# Design review: a minibinder against a peptidoglycan binding-like domain from Rhodobacterales

The target is a peptidoglycan binding-like domain-containing protein from Rhodobacterales; domains of this family are generally associated with recognizing the bacterial cell wall. The binder is a 63-residue minibinder. All structures and outcomes here are computed, and none should be read as a laboratory result.

Target sequence: MNRLRKIKWLSGVSVLLLAACQQGPPVISLPVGETEMISVQTKAPAKKVAGVCWAKDSTPALVETVTEKVLVSPAGRTTVASPDGAPTYQTVNKPAVYKTVTRPKIIKPRADFWFQVPCDDMMTRDFIGSLQRALKSRGLYRGALSGVMDAKTRKSVRWFQKRHGLNSAILSFDAARQLGLISYLQSLEK

Starting binder sequence: SRQQLVQQLKQQLLQMKQQGLADPDNEDDYEFDVMEFADENGDPIFTDEEWDEIDAYIKSLMQ

The predicted pose of the binder on its target:
């Protein structure tokens, strides 16, 4: 056994260890779907499809207070006697006079949007109880596991969905999948 | 303090009503301002009792 074989073996082990670290045990990651954005569209669904249900919601209007100048006295030219008493007139510019006022202005109107939802036959008491448990485990829901889509549950749904691009208290199909209430294989078939 | 945050939120909601930025028939318009009071992860910071107080206040604004 020569020293060159030992050196090659040590170099090969170092390379294999680096490759093993890159291909080693799976890193703990978030469940599939929890980092995905929720699918939303700005037009009503064109066609009814069996087993596919939709909800509509709307954004609030965005209004800002704007400041504007309102003309009170127009600009012009004024003729005045010469300041040294000369018999001639001198023309001077009279500046426009403005008043600053504030008023509300709509900068973004309400807009409707649509998204897929679990159909009503999926929204059982057991399903809603599972929803409440999933939201509770994420720190978003602190109520009882009542199986009732009450105001506290709907608020928690909005908190979850807003992080994924949907500002609505109506549970979406994508959020139900992300929360693990609908299997990943079932979500792919949709 | 947390009570100061609840009062800050109540003041924001009142200003929203006074400026005509909320539909008087739509509670959801106030929820957008409520969601500003979140931690660095975007999670809610209020307790159930604080939420109940905020919800009652929103309902009082809609009357």
């Amino acid at each position: 056994m020569n020293r060159l074989r030992k050196i090659k073996w040590l170099s090969g082990v170092s390379v294999l260890l680096l490759a093993a670290c890159q291909q080693g045990p799976p890193v703990i990651s978030l469940p599939v779907g929890e980092t995905e954005m929720i699918s939303v569209q700005t037009k009503a669904p064109a066609k009814k499809v069996a087993g596919v249900c939709w909800a509509k919601d709307s954004t609030p209007a965005l209004v800002e207070t704007v400041t504007e100048k309102v003309l009170v006295s127009p600009a012009g030219r004024t003729t005045v006697a010469s300041p040294d008493g000369a018999p001639t007139y001198q023309t001077v510019n009279k500046p426009a006079v403005y008043k600053t006022v504030t008023r509300p202005k709509i900068i973004k109107p309400r807009a409707d949007f649509w998204f897929q939802v679990p159909c009503d036959d999926m929204m059982t008491r057991d399903f809603i109880g599972s929803l409440q448990r999933a939201l509770k485990s994420r720190g978003l829901y602190r109520g009882a596991l009542s199986g009732v889509m009450d105001a506290k549950t709907r608020k928690s749904v909005r908190w979850f969905q807003k992080r994924h691009g949907l500002n609505s208290a109506i549970l979406s199909f994508d959020a139900a999948r992300q929360l693990g209430l609908i299997s990943y294989l079932q979500s792919l078939e949709k | 303090s947390r009570q100061q945050l609840v009062q800050q939120l109540k003041q924001q909601l009142l200003q929203m009503k006074q400026q005509g930025l909320a539909d008087p028939d739509n509670e959801d318009d106030y929820e957008f301002d409520v969601m500003e009071f979140a931690d660095e992860n975007g999670d809610p910071i209020f307790t159930d009792e604080e939420w109940d107080e905020i919800d009652a206040y929103i309902k009082s604004l809609m009357q």

The target site joins two surfaces. One is helical and mostly basic, with K152, K155, R158, K162 and R163 around the aromatic W159. The other is a strand and loop stretch from D57 to T65, with P60, A61, L62 and V63 at its center. R110, G139, L140, R142 and N167 lie in loops around them.

The binder has three helices. Helix 1 ends near G20, helix 2 runs from about D28 to D39, and helix 3 begins near D48. The model does not place the starting design reliably on the target, so its contacts cannot be described. It is the first incumbent.

1. The first variant carries M16L + M35F. M16 is in helix 1 and M35 in helix 2, and neither has a dependable contact in the starting model. Against the incumbent, the pair is predicted to be damaging, and the starting design stays. The new side chains are not reliably placed either, so the contacts offer no reason.

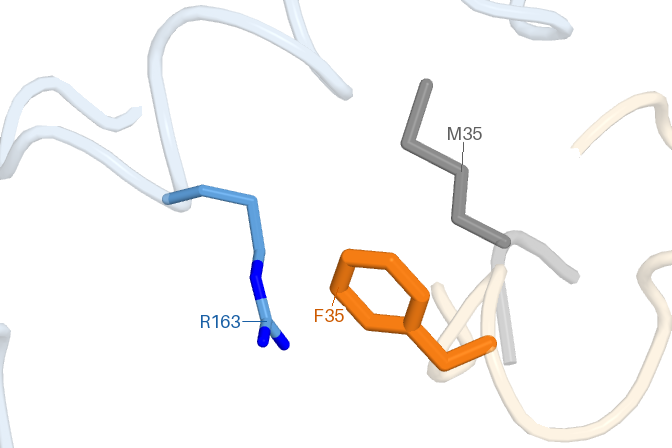
M35F, with the old side chain in gray, the new one in orange and target residue R163 in blue. In every panel, a dashed line is a polar contact in that particular model; the description keeps to bonds found in a majority of the models.

2. This variant makes M35F alone, still on the starting design, where M35 has no dependable contact. The mutation is disfavored by the calculation, and the incumbent is unchanged. F35 has no reliable placement, so its surroundings remain unknown. The result does show that the first variant's poor outcome does not depend on M16L being present.

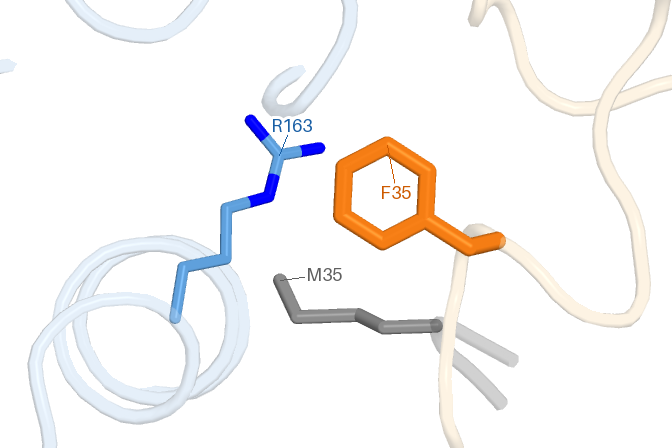
M35F as a single mutation, shown near target residue R163.

3. D28E + D55M changes helix 2 and helix 3 of the starting design. D28E keeps the negative charge on a longer side chain, while D55M replaces a charge with a flexible, nonpolar one. Neither aspartate has a trustworthy contact beforehand. The variant is expected to be a weaker binder than the incumbent, which stays. With no reliable pose, neither mutation can be singled out or explained.

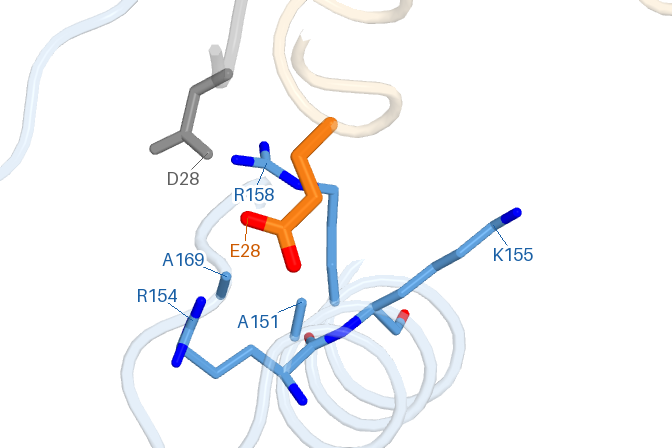
D28E in helix 2, near target residues K155, R158 and A169.

4. D33F + M35F puts two aromatic residues into helix 2 of the starting design, where neither original residue has a dependable contact. The pair is predicted to be hugely advantageous and becomes the new incumbent. The model now places F33 against L62, and F35 against K155, R158, W159 and K162. Since M35F alone fares worse, the gain depends on D33F being present, though D33F is not tested by itself. A likely reason is that F33 offers L62 a nonpolar partner where an aspartate would not.

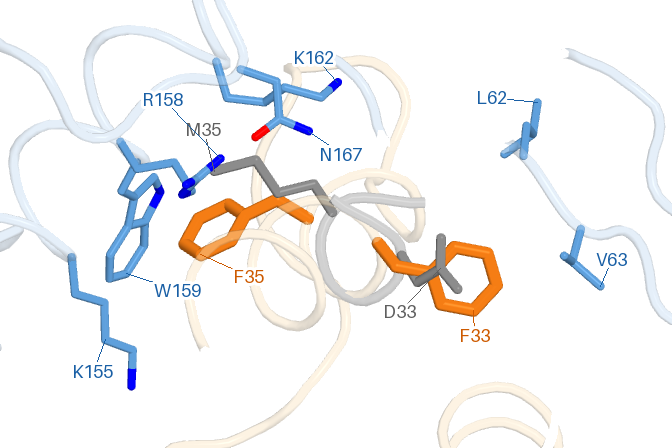
D33F and M35F in helix 2, with target residues L62, K155, R158, W159 and K162.

5. Q12N + F32H is made on the incumbent with F33 and F35. Q12, in helix 1, has no steady target contact. F32, in helix 2, packs against T59, P60 and N167, and its backbone hydrogen-bonds to N167. The variant is predicted to be neutral, so the incumbent is kept. N12 only grazes T65. H32 keeps all of F32's contacts, and its side chain adds a hydrogen bond to the backbone of N167. Histidine is also a flat aromatic residue, which may be why it can stand in here.

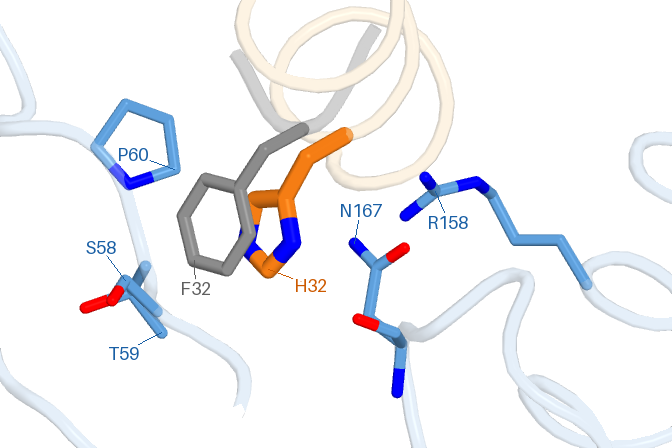
F32H in helix 2, with target residues T59, P60 and N167.

6. M16L + P44M is made on the same incumbent. M16 packs against P60, and P44, in the loop before helix 3, packs against W159. The variant is predicted to bind better, by a clear margin, and becomes the incumbent. Yet L16 has no steady target contact, and M44 touches W159 only lightly. The gains lie elsewhere: E36 and D39 form salt bridges with K162, and I45 packs against W159, while F33 loses L62. Those opposite-charge pairs may contribute, but the two mutations cannot be credited separately.

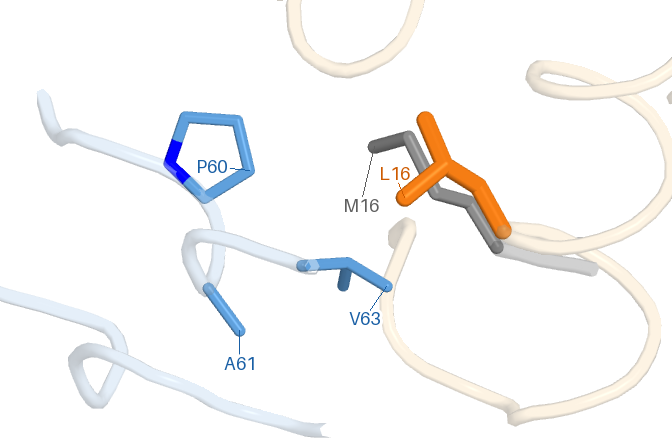
M16L in helix 1, near target residues P60, A61 and V63.

7. L21V + W51Y trims two hydrophobic residues of the new incumbent. L21, in the loop after helix 1, packs against V63; W51, in helix 3, packs against K155. The calculation strongly disfavors the variant, and the incumbent remains. The pose shifts: V21 meets P60 and A61, Y51 meets W159, F33 meets P60 and M44 meets W159. The E36 and D39 salt bridges with K162 disappear, as does I45's packing on W159. Losing those charge pairs may explain the drop, but the blame cannot be divided between the mutations.

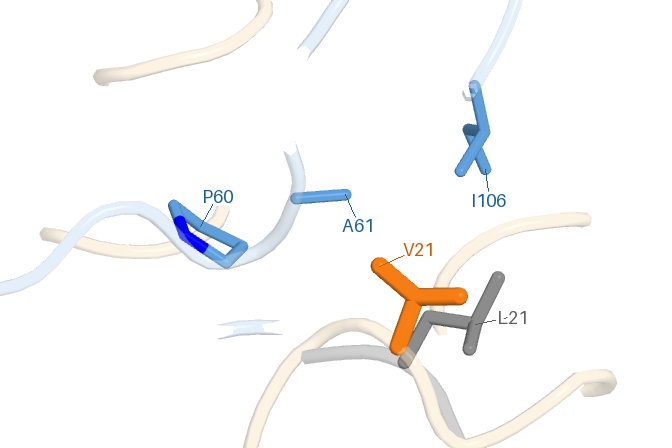
L21V in the loop after helix 1, near target residues P60, A61 and I106.

8. Q3R replaces a neutral side chain near the start of helix 1 with a positively charged one. In the incumbent, Q3 has no steady target contact. This variant is expected to be a far stronger binder and becomes the incumbent. R3 does not touch the target either. Instead, the backbones of G20 and A22 hydrogen-bond with those of V63 and A61, and A22 packs against A61. L21 loses V63, and D48 loses its salt bridge with R142. The contacts do not show how a change at position 3 brings this about.

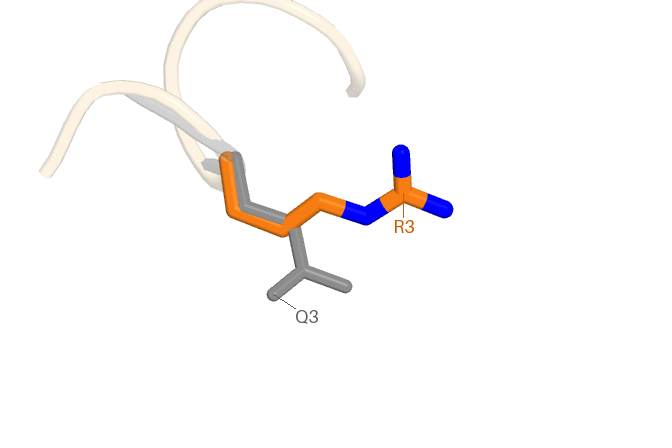
Q3R near the start of helix 1, with no target residue close enough to be drawn.

9. E31Q + F35D changes two helix 2 residues of the incumbent that now carries R3. E31 packs against K155 and forms salt bridges with K155 and R158. F35 packs against K155, R158 and W159. Together the mutations are predicted to be severely deleterious, and the incumbent holds. Neither new side chain is reliably placed. The variant gives up a charge that pairs with two basic residues and an aromatic ring beside W159; either loss could matter, and the test does not separate them.

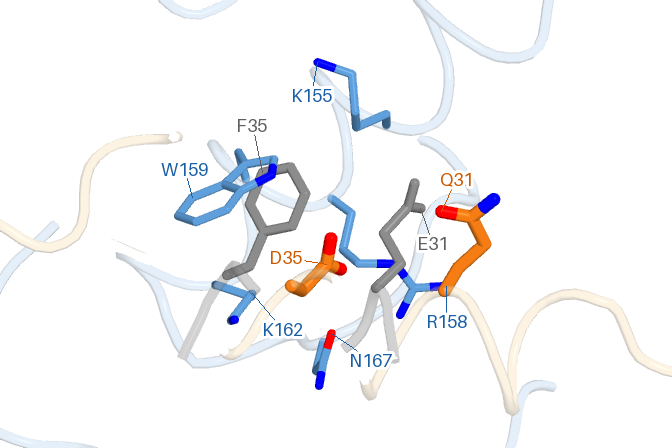
E31Q and F35D in helix 2, with target residues K155, R158 and W159.

10. N26D adds a negative charge in the loop before helix 2. In the incumbent, N26 makes only slight contact with R110. The variant is predicted to bind far worse, and the incumbent stays. D26 has no steady contact, and the pose shifts. The backbone hydrogen bonds of G20 and A22 are lost, along with A22's packing on A61. Q19 now packs against P104, L21 against V63, and D48 pairs with R142. Charge alone would suggest that aspartate suits R110, so the contacts leave the cause open.

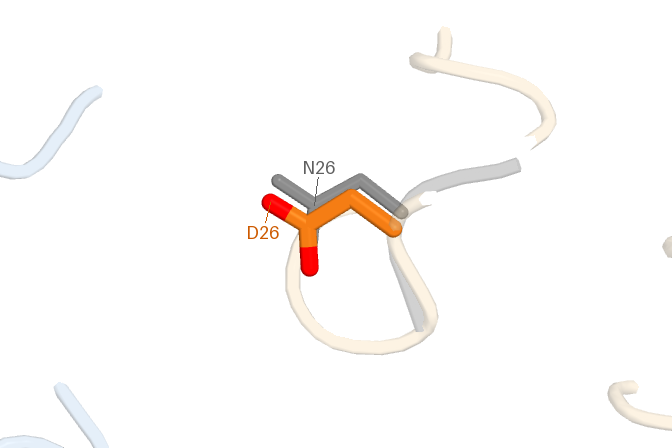
N26D in the loop before helix 2, with no target residue close enough to be drawn.

11. E36D shortens an acidic side chain in helix 2 while keeping its charge. In the incumbent, E36 forms a salt bridge with K162 and a hydrogen bond to N167. The mutation is predicted to be highly damaging, so E36 is retained. D36 has no dependable placement. Aspartate is one carbon shorter than glutamate, so it may not reach both partners.

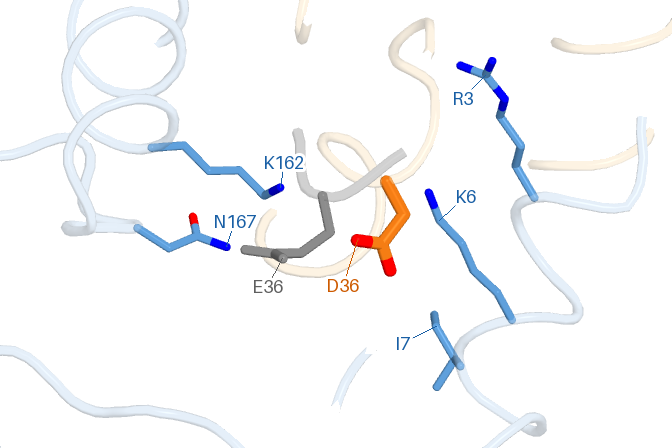
E36D in helix 2, with target residues K162 and N167.

12. F33Y + F35Y adds a hydroxyl to each of two aromatic rings in helix 2. In the incumbent, F33 packs against P60 and L62, and F35 against K155, R158 and W159. The calculation heavily disfavors the pair, and the incumbent stands. Y33 packs against P60, A61 and L62 and hydrogen-bonds to their backbone, while Y35 keeps R158 and W159 but loses K155. The pose also shifts, costing the G20 and A22 backbone bonds. The added polarity may suit these packed positions poorly, but the two effects are not separated.

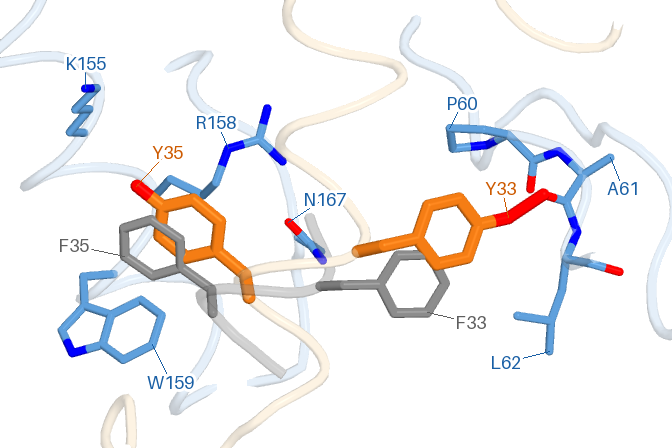
F33Y and F35Y in helix 2, with target residues P60, L62, K155, R158 and W159.

13. F35Y + D55S pairs the same change at position 35 with one in helix 3. In the incumbent, F35 packs against K155, R158 and W159, and D55 forms a salt bridge with K155. The variant is expected to be a much weaker binder, leaving the incumbent in place. Y35 again keeps only R158 and W159, S55 has no steady contact, and the G20 and A22 backbone bonds are lost again. Serine cannot replace aspartate's charge, so weaker contact with K155 is a plausible cause, with no way to apportion it.

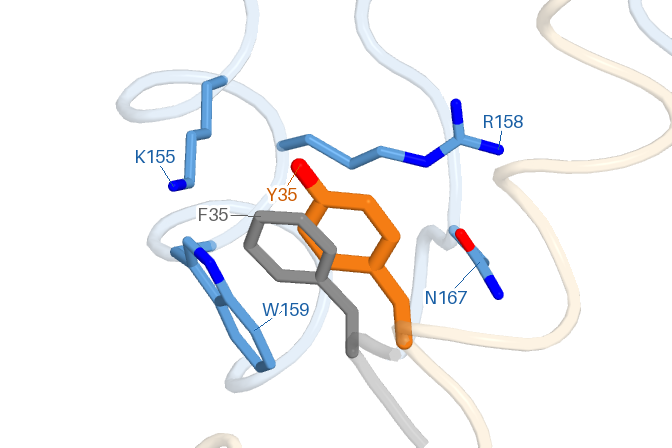
F35Y in helix 2, with target residues K155, R158 and W159.

14. D28M swaps a charge for a nonpolar side chain at the start of helix 2. In the incumbent, D28 forms a salt bridge with R158 but also sits close to the like-charged D57. The mutation is predicted to be strongly deleterious, and D28 stays. M28 makes only light contact with D57, R158, A169 and I170, and the G20 and A22 backbone bonds vanish as the pose shifts. Losing the charge pair with R158 probably outweighs any relief from D57.

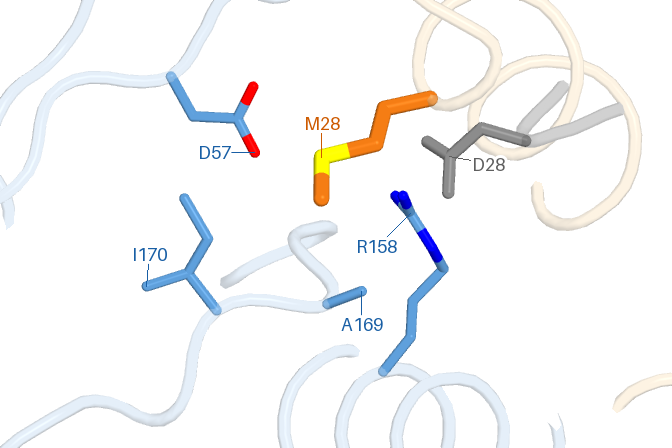
D28M in helix 2, with target residues D57, R158, A169 and I170.

15. F32E replaces an aromatic residue in helix 2 with an acidic one. In the incumbent, F32 packs against T59, P60 and N167, and its backbone hydrogen-bonds to N167. The variant is predicted to be much worse, and F32 is kept. E32 is not reliably placed. Glutamate has no ring to pack against P60, which may be why it fails where histidine, tested alongside Q12N, is tolerated.

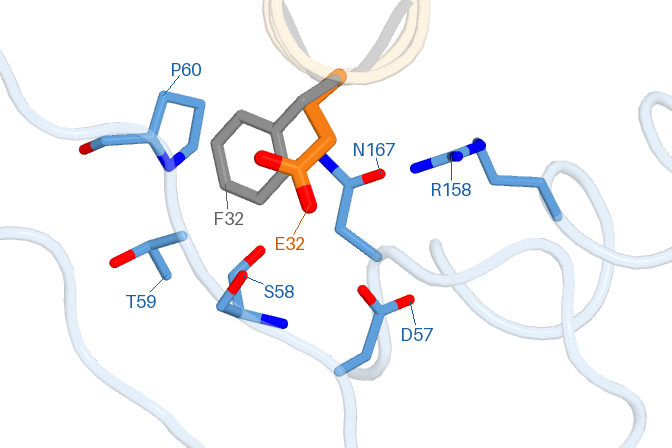
F32E in helix 2, with target residues T59, P60 and N167.

The overall best is the variant from paragraph 8, which combines Q3R, M16L, D33F, M35F and P44M. It is predicted to be far better than the starting design, with a confidently modelled interface.

Final binder sequence: SRRQLVQQLKQQLLQLKQQGLADPDNEDDYEFFVFEFADENGDMIFTDEEWDEIDAYIKSLMQ

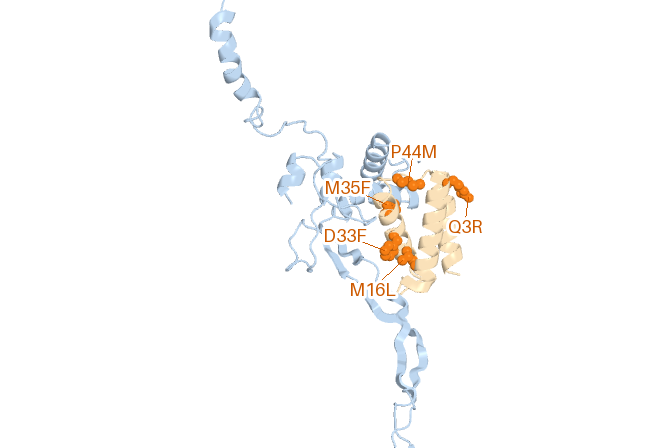
The whole complex, with the target in pale blue, the binder in pale orange and the side chains that differ from the start as orange spheres.

What this target wants, according to the predictions, is a helix 2 that is both aromatic and acidic. Position 32 favors an aromatic side chain beside T59 and P60: phenylalanine works, histidine appears tolerable, and glutamate does not. Phenylalanines at 33 and 35 are favored together, against P60 and L62 on one side and K155, R158 and W159 on the other. M35F without D33F is disfavored, as are the variants carrying tyrosine at these positions, though none tests a single tyrosine.

Acidic residues suit the target's basic helices, but position and length matter. The predictions favor aspartate at 28, facing R158, and glutamate at 36, facing K162 and N167. E31 and D55 also pair with basic residues, and variants that change them do worse, always with a second mutation present. D39, D43 and D48 make similar pairs with K162, R163 and K152 but are never mutated. More negative charge is not automatically better, as N26D shows.

Finally, the predictions favor keeping the backbone pairing of G20 and A22 with V63 and A61, which is absent from several of the poorer variants. Q3R appears to support it without touching the target, so residues away from the interface also deserve care.